Designing a minibinder against a YraN family protein

The target is a YraN family protein from Rhodanobacteraceae, and the sequence used may be just one domain of it.

Target sequence: MRAAGALFEQRACAELQRAGLKLLDRNYTTRYGEIDLVMLDRDTVAFVEVRHRLTNSHGHAATTVTASKQRKLVQTAELWLATHPYYGNHPCRFDVVSYDGPVDRAEMAWWKQAFDAM

The binder is a helical protein of 84 residues.

Starting design: MSLLAQVEKFKSEVENGKFKNWEEVISKLEPVAYKMLAEIIDSPDLDMWVIKDNLFEVVEENIEDKEHLLEILEKAIDLVKKNQ

The two are predicted to dock like this:
């Protein structure tokens, strides 16, 4: 895997850490799917999808997570929680961090609770 | 056929409704995405890597959105021309 996807994941992690979130895991991969970042926001576990698109989709496309992708994210998050029992009773949510535009001037947006699935 | 010619041809086929269904679009998009990957493997232009990832996202997530795909292909053409 080349560095471009990792670049935006690193940027997102740094921005979320500046906002006060703590990194719990990254690139958590199972047979069901993958979660880019798992962060702790006070007592809430945030499962974060990081996206970068060169198109100007006005935020709507950047926050759209398909039903198929949502199911994969939920299944993967359930496994993460099952294998990290300290966090099993914490509230959780699914966030999207989007980057829109060319790499050197991409605009970041953070969408808390981008979809409601758990 | 060059990467540019392949992407231009595929974009035209999508625009003109050549494919019967979205499954056929995905099956034809996938080899284009792999050719992009193969040709940019040493590219220093990170936008080329991002546009390649956008193509693979459509394939892997089966994003059935013709306008979205056409926007990606247009940007891909622009970037390939820039990097000639």
């Amino acid at each position: 895997m080349r560095a471009a996807g990792a670049l935006f994941e690193q940027r997102a992690c740094a921005e979320l850490q500046r906002a006060g979130l703590k990194l719990l895991d990254r690139n958590y991969t199972t047979r069901y799917g993958e979660i880019d970042l798992v962060m702790l926001d006070r007592d809430t576990v945030a499962f974060v999808e990081v996206r970068h698109r060169l198109t100007n989709s006005h935020g709507h496309a950047a926050t759209t997570v398909t039903a198929s992708k949502q199911r994969k994210l939920v299944q993967t998050a359930e496994l993460w929680l099952a294998t990290h029992p300290y966090y099993g009773n914490h509230p959780c949510r699914f966030d999207v961090v989007s980057y829109d535009g060319p790499v050197d001037r991409a605009e970041m947006a953070w969408w808390k609770q981008a979809f409601d699935a758990m | 056929m060059s990467l540019l010619a392949q992407v231009e041809k595929f974009k035209s086929e999508v625009e003109n409704g050549k494919f019967k269904n979205w499954e056929e679009v995905i099956s034809k998009l996938e080899p284009v995405a792999y050719k992009m990957l193969a040709e940019i493997i040493d590219s220093p232009d990170l936008d080329m890597w991002v546009i390649k990832d956008n193509l693979f996202e459509v394939v892997e997530e089966n994003i059935e959105d013709k306008e979205h795909l056409l926007e990606i292909l247009e940007k891909a053409i622009d970037l390939v021309k820039k990097n000639q």

The site on the target spans strand residues His52 and Arg53, loop residues including Leu54, Thr55, Thr66, Pro102 and Val103, and helical residues including Ser68 and Lys69. The binder faces it with helices 3 and 4. All structures here are modeled, and every verdict on binding is a prediction from those models, not a measurement. Each variant is made from the working design, the best so far, and compared with it. Replacements are always in the binder.

Variant 1. D47M, in helix 3, is predicted to destabilize the complex. Asp47 rests against the target's Leu54 and Pro102 and hydrogen bonds to the backbone of Val103. Methionine cannot supply a comparable bond, which may be why no reliable binding pose emerges. Asp47 stays.

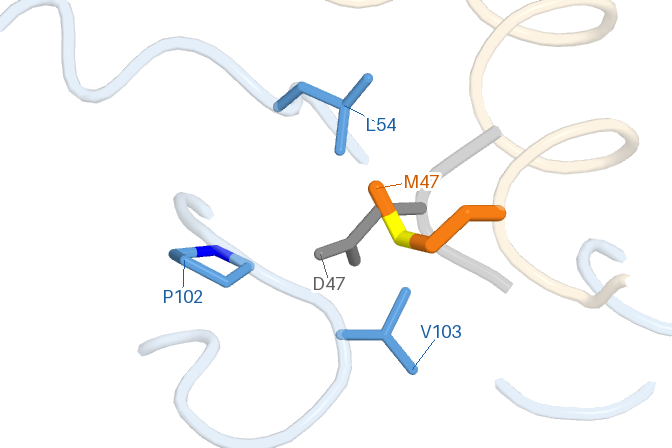
D47M near target Leu54, Pro102 and Val103, with the old side chain gray, the new one orange and target residues blue. Throughout, dashed lines are the polar contacts of just the one model drawn; the text follows the consensus of the predictions, so the two can differ.

Variant 2. E61W, also in helix 3, is predicted to bind more weakly. Glu61 forms a salt bridge with the target's Arg51 and leans on Lys69, though it also lies near the like-charged Glu49. With tryptophan the binder's placement becomes uncertain. A bulky, neutral ring probably fits poorly among these charges, and it is dropped.

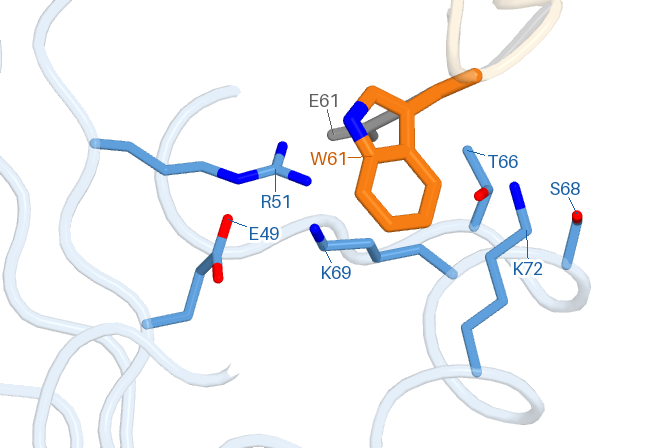
E61W, laid onto the earlier design's pose, with target Glu49, Arg51, Thr66, Ser68, Lys69 and Lys72.

Variant 3. K75V, in helix 4, leaves predicted binding about the same. Lys75 only grazes the target's Leu54, whereas valine packs against it. The added hydrophobic contact brings no clear gain, so lysine remains.

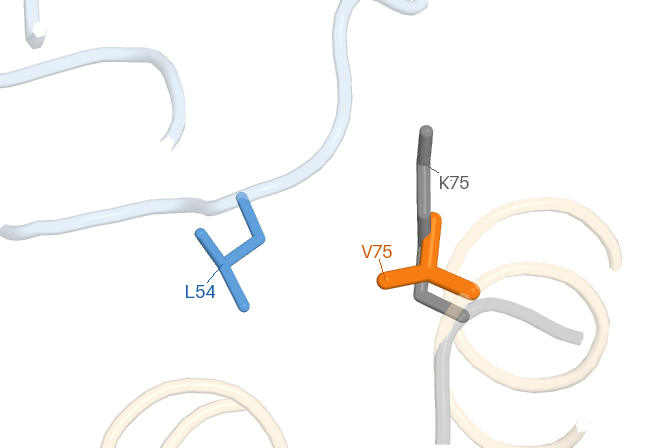
K75V beside target Leu54.

Variant 4. H68Y, in helix 4, is predicted to stabilize the complex. Both histidine and tyrosine lie against the target's Arg53, so the partner is unchanged. The larger aromatic ring may offer a better surface for arginine's flat, positive guanidinium group. Tyr68 enters the working design.

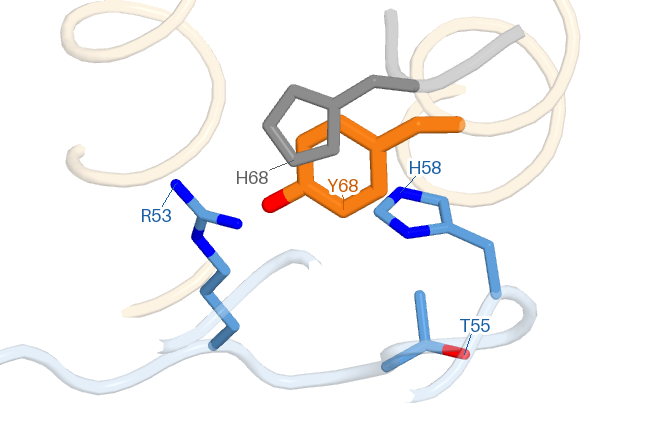
H68Y with target Arg53, Thr55 and His58.

Variant 5. Y68K gives a far poorer predicted binder, with no dependable pose. It removes the ring that lies on the target's Arg53 and brings a positive charge toward that arginine. Lost packing and repulsion could both contribute. Tyrosine is retained.

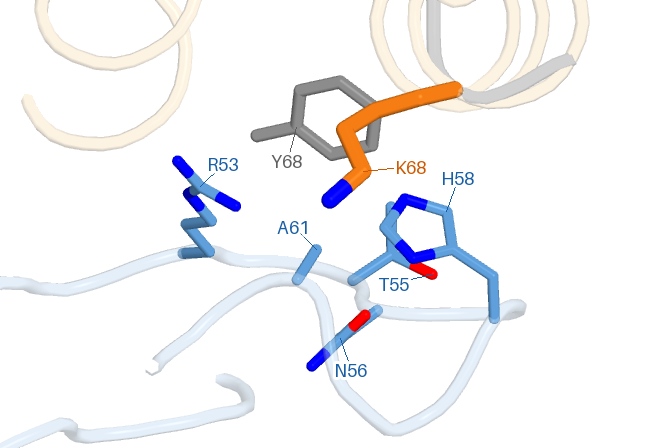
Y68K, laid onto the earlier design's pose, with target Arg53, Thr55, Asn56, His58 and Ala61.

Variant 6. N54M, in helix 3, is predicted to destabilize the complex greatly. The binder's Asn54 hydrogen bonds to the backbone of the target's His52 and Leu54 while resting on Arg53. An amide can both donate and accept such bonds, and methionine cannot take over that role, which likely explains the lack of a convincing pose. Asn54 stays.

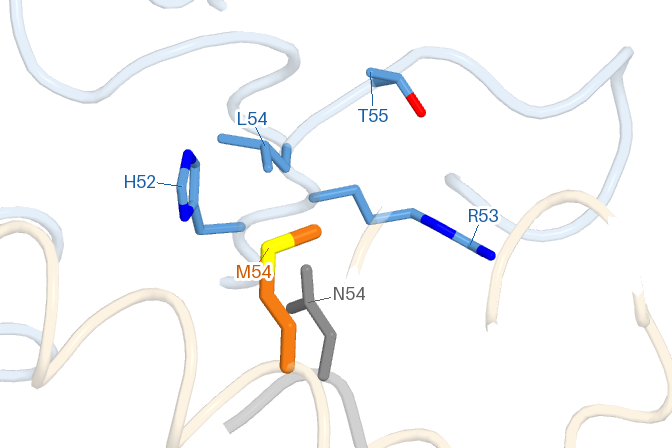
N54M with target His52, Arg53, Leu54 and Thr55.

Variant 7. With E61K, the binder is predicted to bind much more weakly. Reversing the charge might ease the repulsion from the target's Glu49, but it also sets a positive group where the salt bridge to Arg51 was. No trustworthy pose results, suggesting that the nearby positive residues matter more. Lysine is rejected.

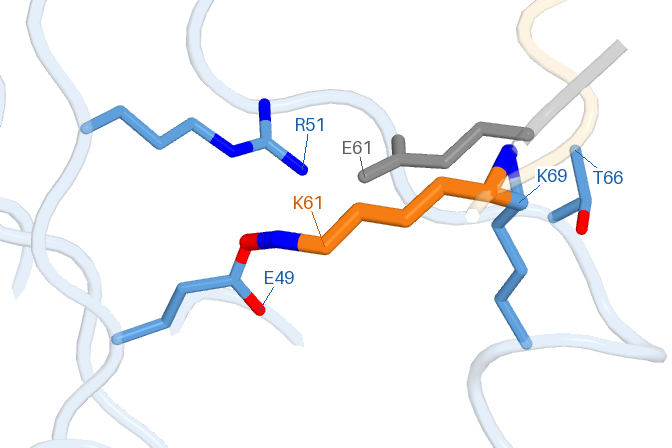
E61K with target Glu49, Arg51, Thr66 and Lys69.

Variant 8. L46M, in helix 3, makes little difference to predicted binding. Leucine packs against the target's Val103, and methionine keeps that contact while also reaching Ala3 and Ala4. Either hydrophobic side chain seems adequate, and Leu46 is kept.

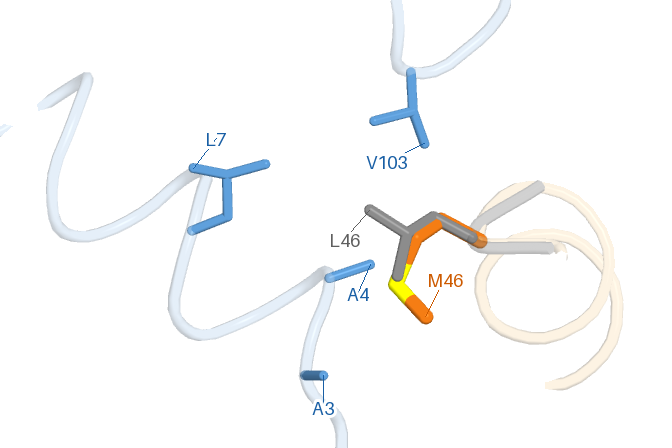
L46M with target Ala3, Ala4, Leu7 and Val103.

Variant 9. K20S, E61D and I72T together make a better predicted binder. Loop position 20 has no lasting target contact before or after, and position 72, in helix 4, only brushes the target's Thr55 either way. The shorter Asp61 gives up the Arg51 salt bridge, escapes the close approach to Glu49, makes a backbone hydrogen bond to Thr66 and rests on Lys69. That is the most visible change, but no single replacement can be credited. All three carry forward.

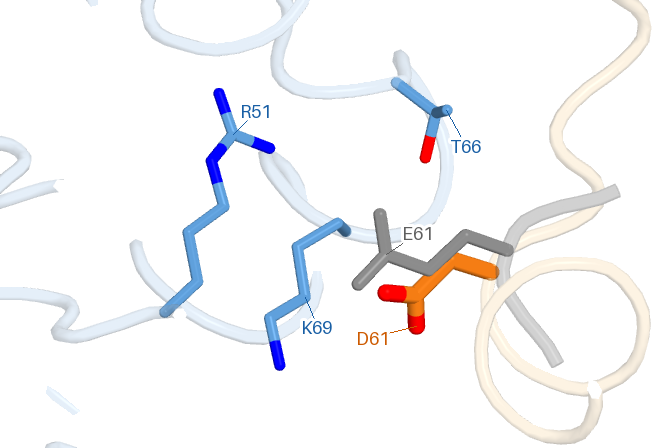
E61D with target Arg51, Thr66 and Lys69.

Variant 10. D53H, in helix 3, is predicted to bind more weakly. Neither aspartate nor histidine holds a steady contact with the target, so the contacts do not explain the loss. The working design keeps Asp53.

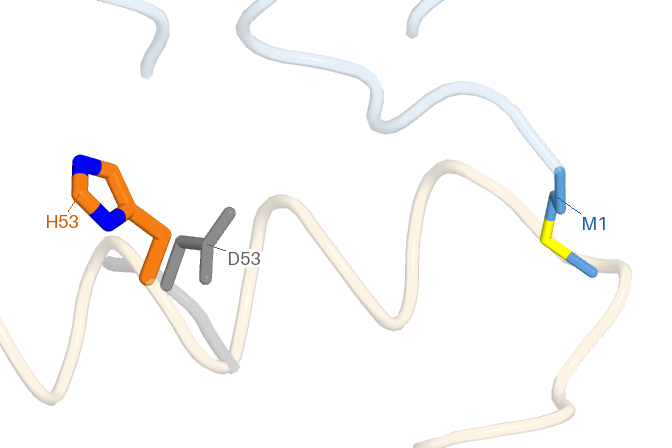
D53H near target Met1.

Variant 11. N62E, in the loop after helix 3, is predicted to bind more tightly. Asparagine makes only glancing contact with the target's Thr66, while the longer glutamate settles against Ser68. Its reach may help, as may a negative charge near a lysine-bearing stretch of the target, although no salt bridge appears. Glu62 is adopted.

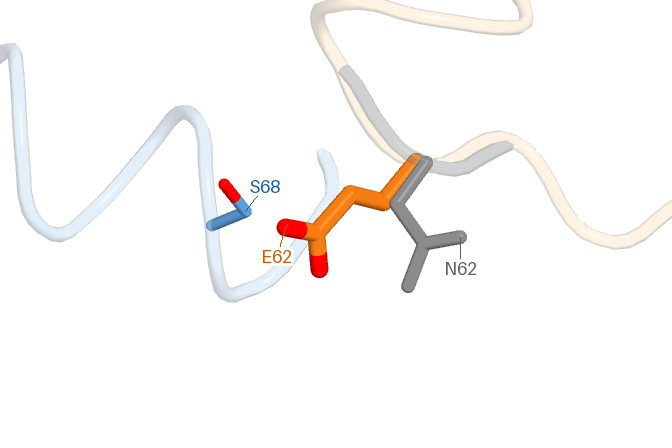
N62E beside target Ser68.

Variant 12. V50S, in helix 3, is about as good a predicted binder as the working design. Valine packs against the target's His52 and Leu54. Serine keeps the Leu54 contact and hydrogen bonds to His52, so a polar bond seems to offset the lost packing. Val50 remains.

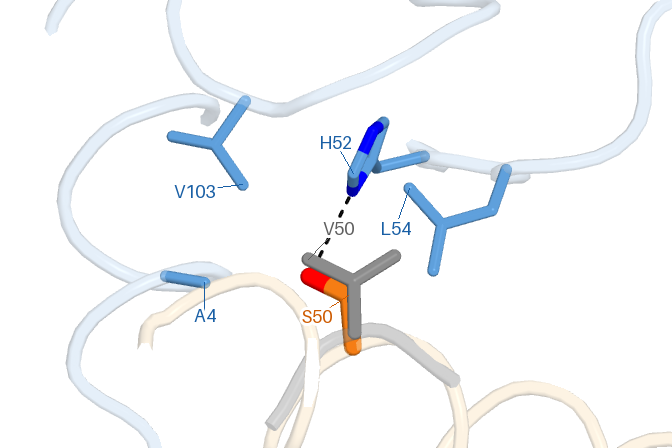
V50S with target Ala4, His52, Leu54 and Val103.

Variant 13. The combination of D47E, E62T and E67K is predicted to destabilize the complex severely. Glu47 still meets the target's Leu54 but loses Pro102 and the bond to the Val103 backbone. Thr62 only skims Thr66 and Ser68, and position 67, in helix 4, has no steady contact with either side chain. A hydrogen bond from the binder's Glu71 to the target's Ser57 also disappears. The blame cannot be apportioned, and none of the three is kept.

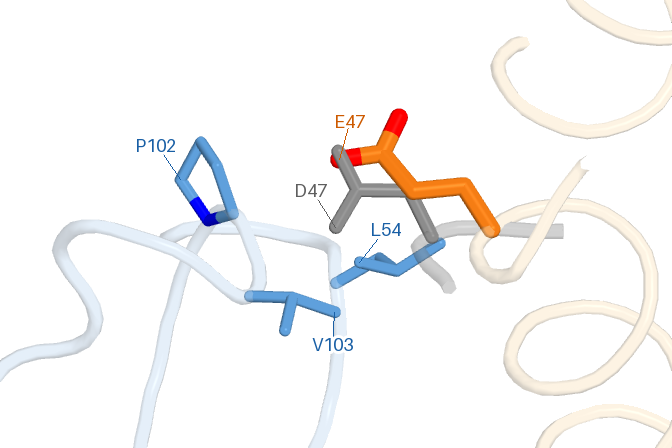
D47E with target Leu54, Pro102 and Val103.

Variant 14. D61T is predicted to bind far more weakly. Asp61 has its backbone hydrogen bond to the target's Thr66 and lies against Lys69, whereas the threonine variant cannot be placed with confidence. Together with the tryptophan and lysine results, this suggests that the position needs a negative charge, though threonine's branched shape may also hurt. Asp61 stays.

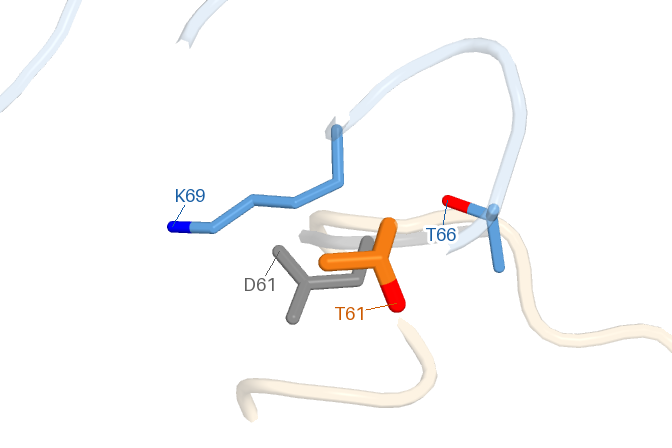
D61T with target Thr66 and Lys69.

Variant 15. N54D, E67D and Y68R jointly yield a much poorer predicted binder, without a reliable pose. Aspartate lacks the donor group that Asn54 can offer the target's backbone. Tyr68 by now hydrogen bonds to the target's Arg53 and packs on Arg53, Thr55 and Ala61, and arginine would bring a like charge there. Glu67 has no steady contact to lose. Positions 54 and 68 are plausible culprits, but neither is isolated, and all three replacements are discarded.

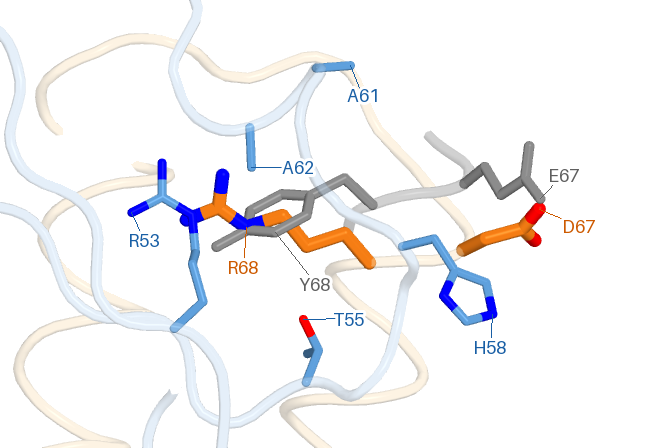
Y68R and E67D with target Arg53, Thr55, His58, Ala61 and Ala62.

Variant 16. I26Y, in helix 2, is predicted to stabilize the complex. Neither side chain makes a steady target contact, so the interface offers no explanation, although an effect on the binder's own fold is possible. Tyr26 is kept.

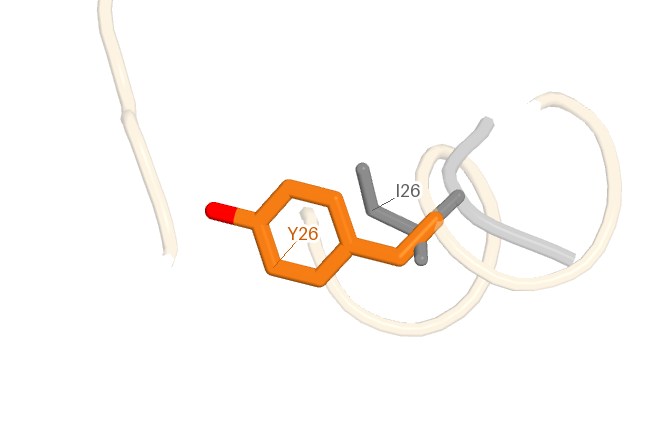
I26Y, with no target residue close enough to be drawn.

The best design overall is variant 16, which carries K20S, I26Y, E61D, N62E, H68Y and I72T. It is a far better predicted binder than the starting design, and its interface is modeled with confidence.

Final design: MSLLAQVEKFKSEVENGKFSNWEEVYSKLEPVAYKMLAEIIDSPDLDMWVIKDNLFEVVEDEIEDKEYLLETLEKAIDLVKKNQ

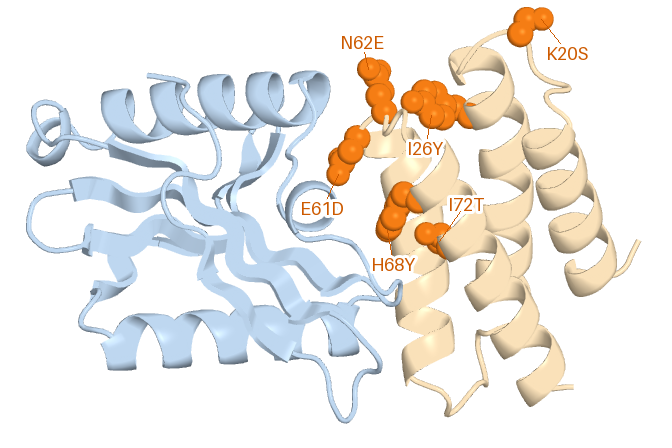
The whole final complex, with the target pale blue, the binder pale orange and side chains that differ from the start as orange spheres.

The predictions favor a binder that meets the target's exposed backbone with short polar side chains: Asp47 for Val103, and Asn54 for His52 and Leu54. They also favor an aromatic residue at binder position 68, with tyrosine the best tried, against the target's Arg53. Toward the target's Thr66, Ser68 and Lys69, they prefer acidic residues at binder positions 61 and 62, here aspartate and glutamate.

Around these anchors, the binder's Leu46 covers the target's Val103, while Val50, Ile51 and Lys75 surround Leu54. Positions 46, 50 and 75 each tolerate the alternative tried, without a clear gain. The changes to avoid, on these predictions, are methionine at 47 or 54, a positive charge at 61 or 68, and neutral residues such as tryptophan or threonine at 61. Positions without steady contacts also deserve attention, since the models prefer tyrosine to isoleucine at 26 and aspartate to histidine at 53.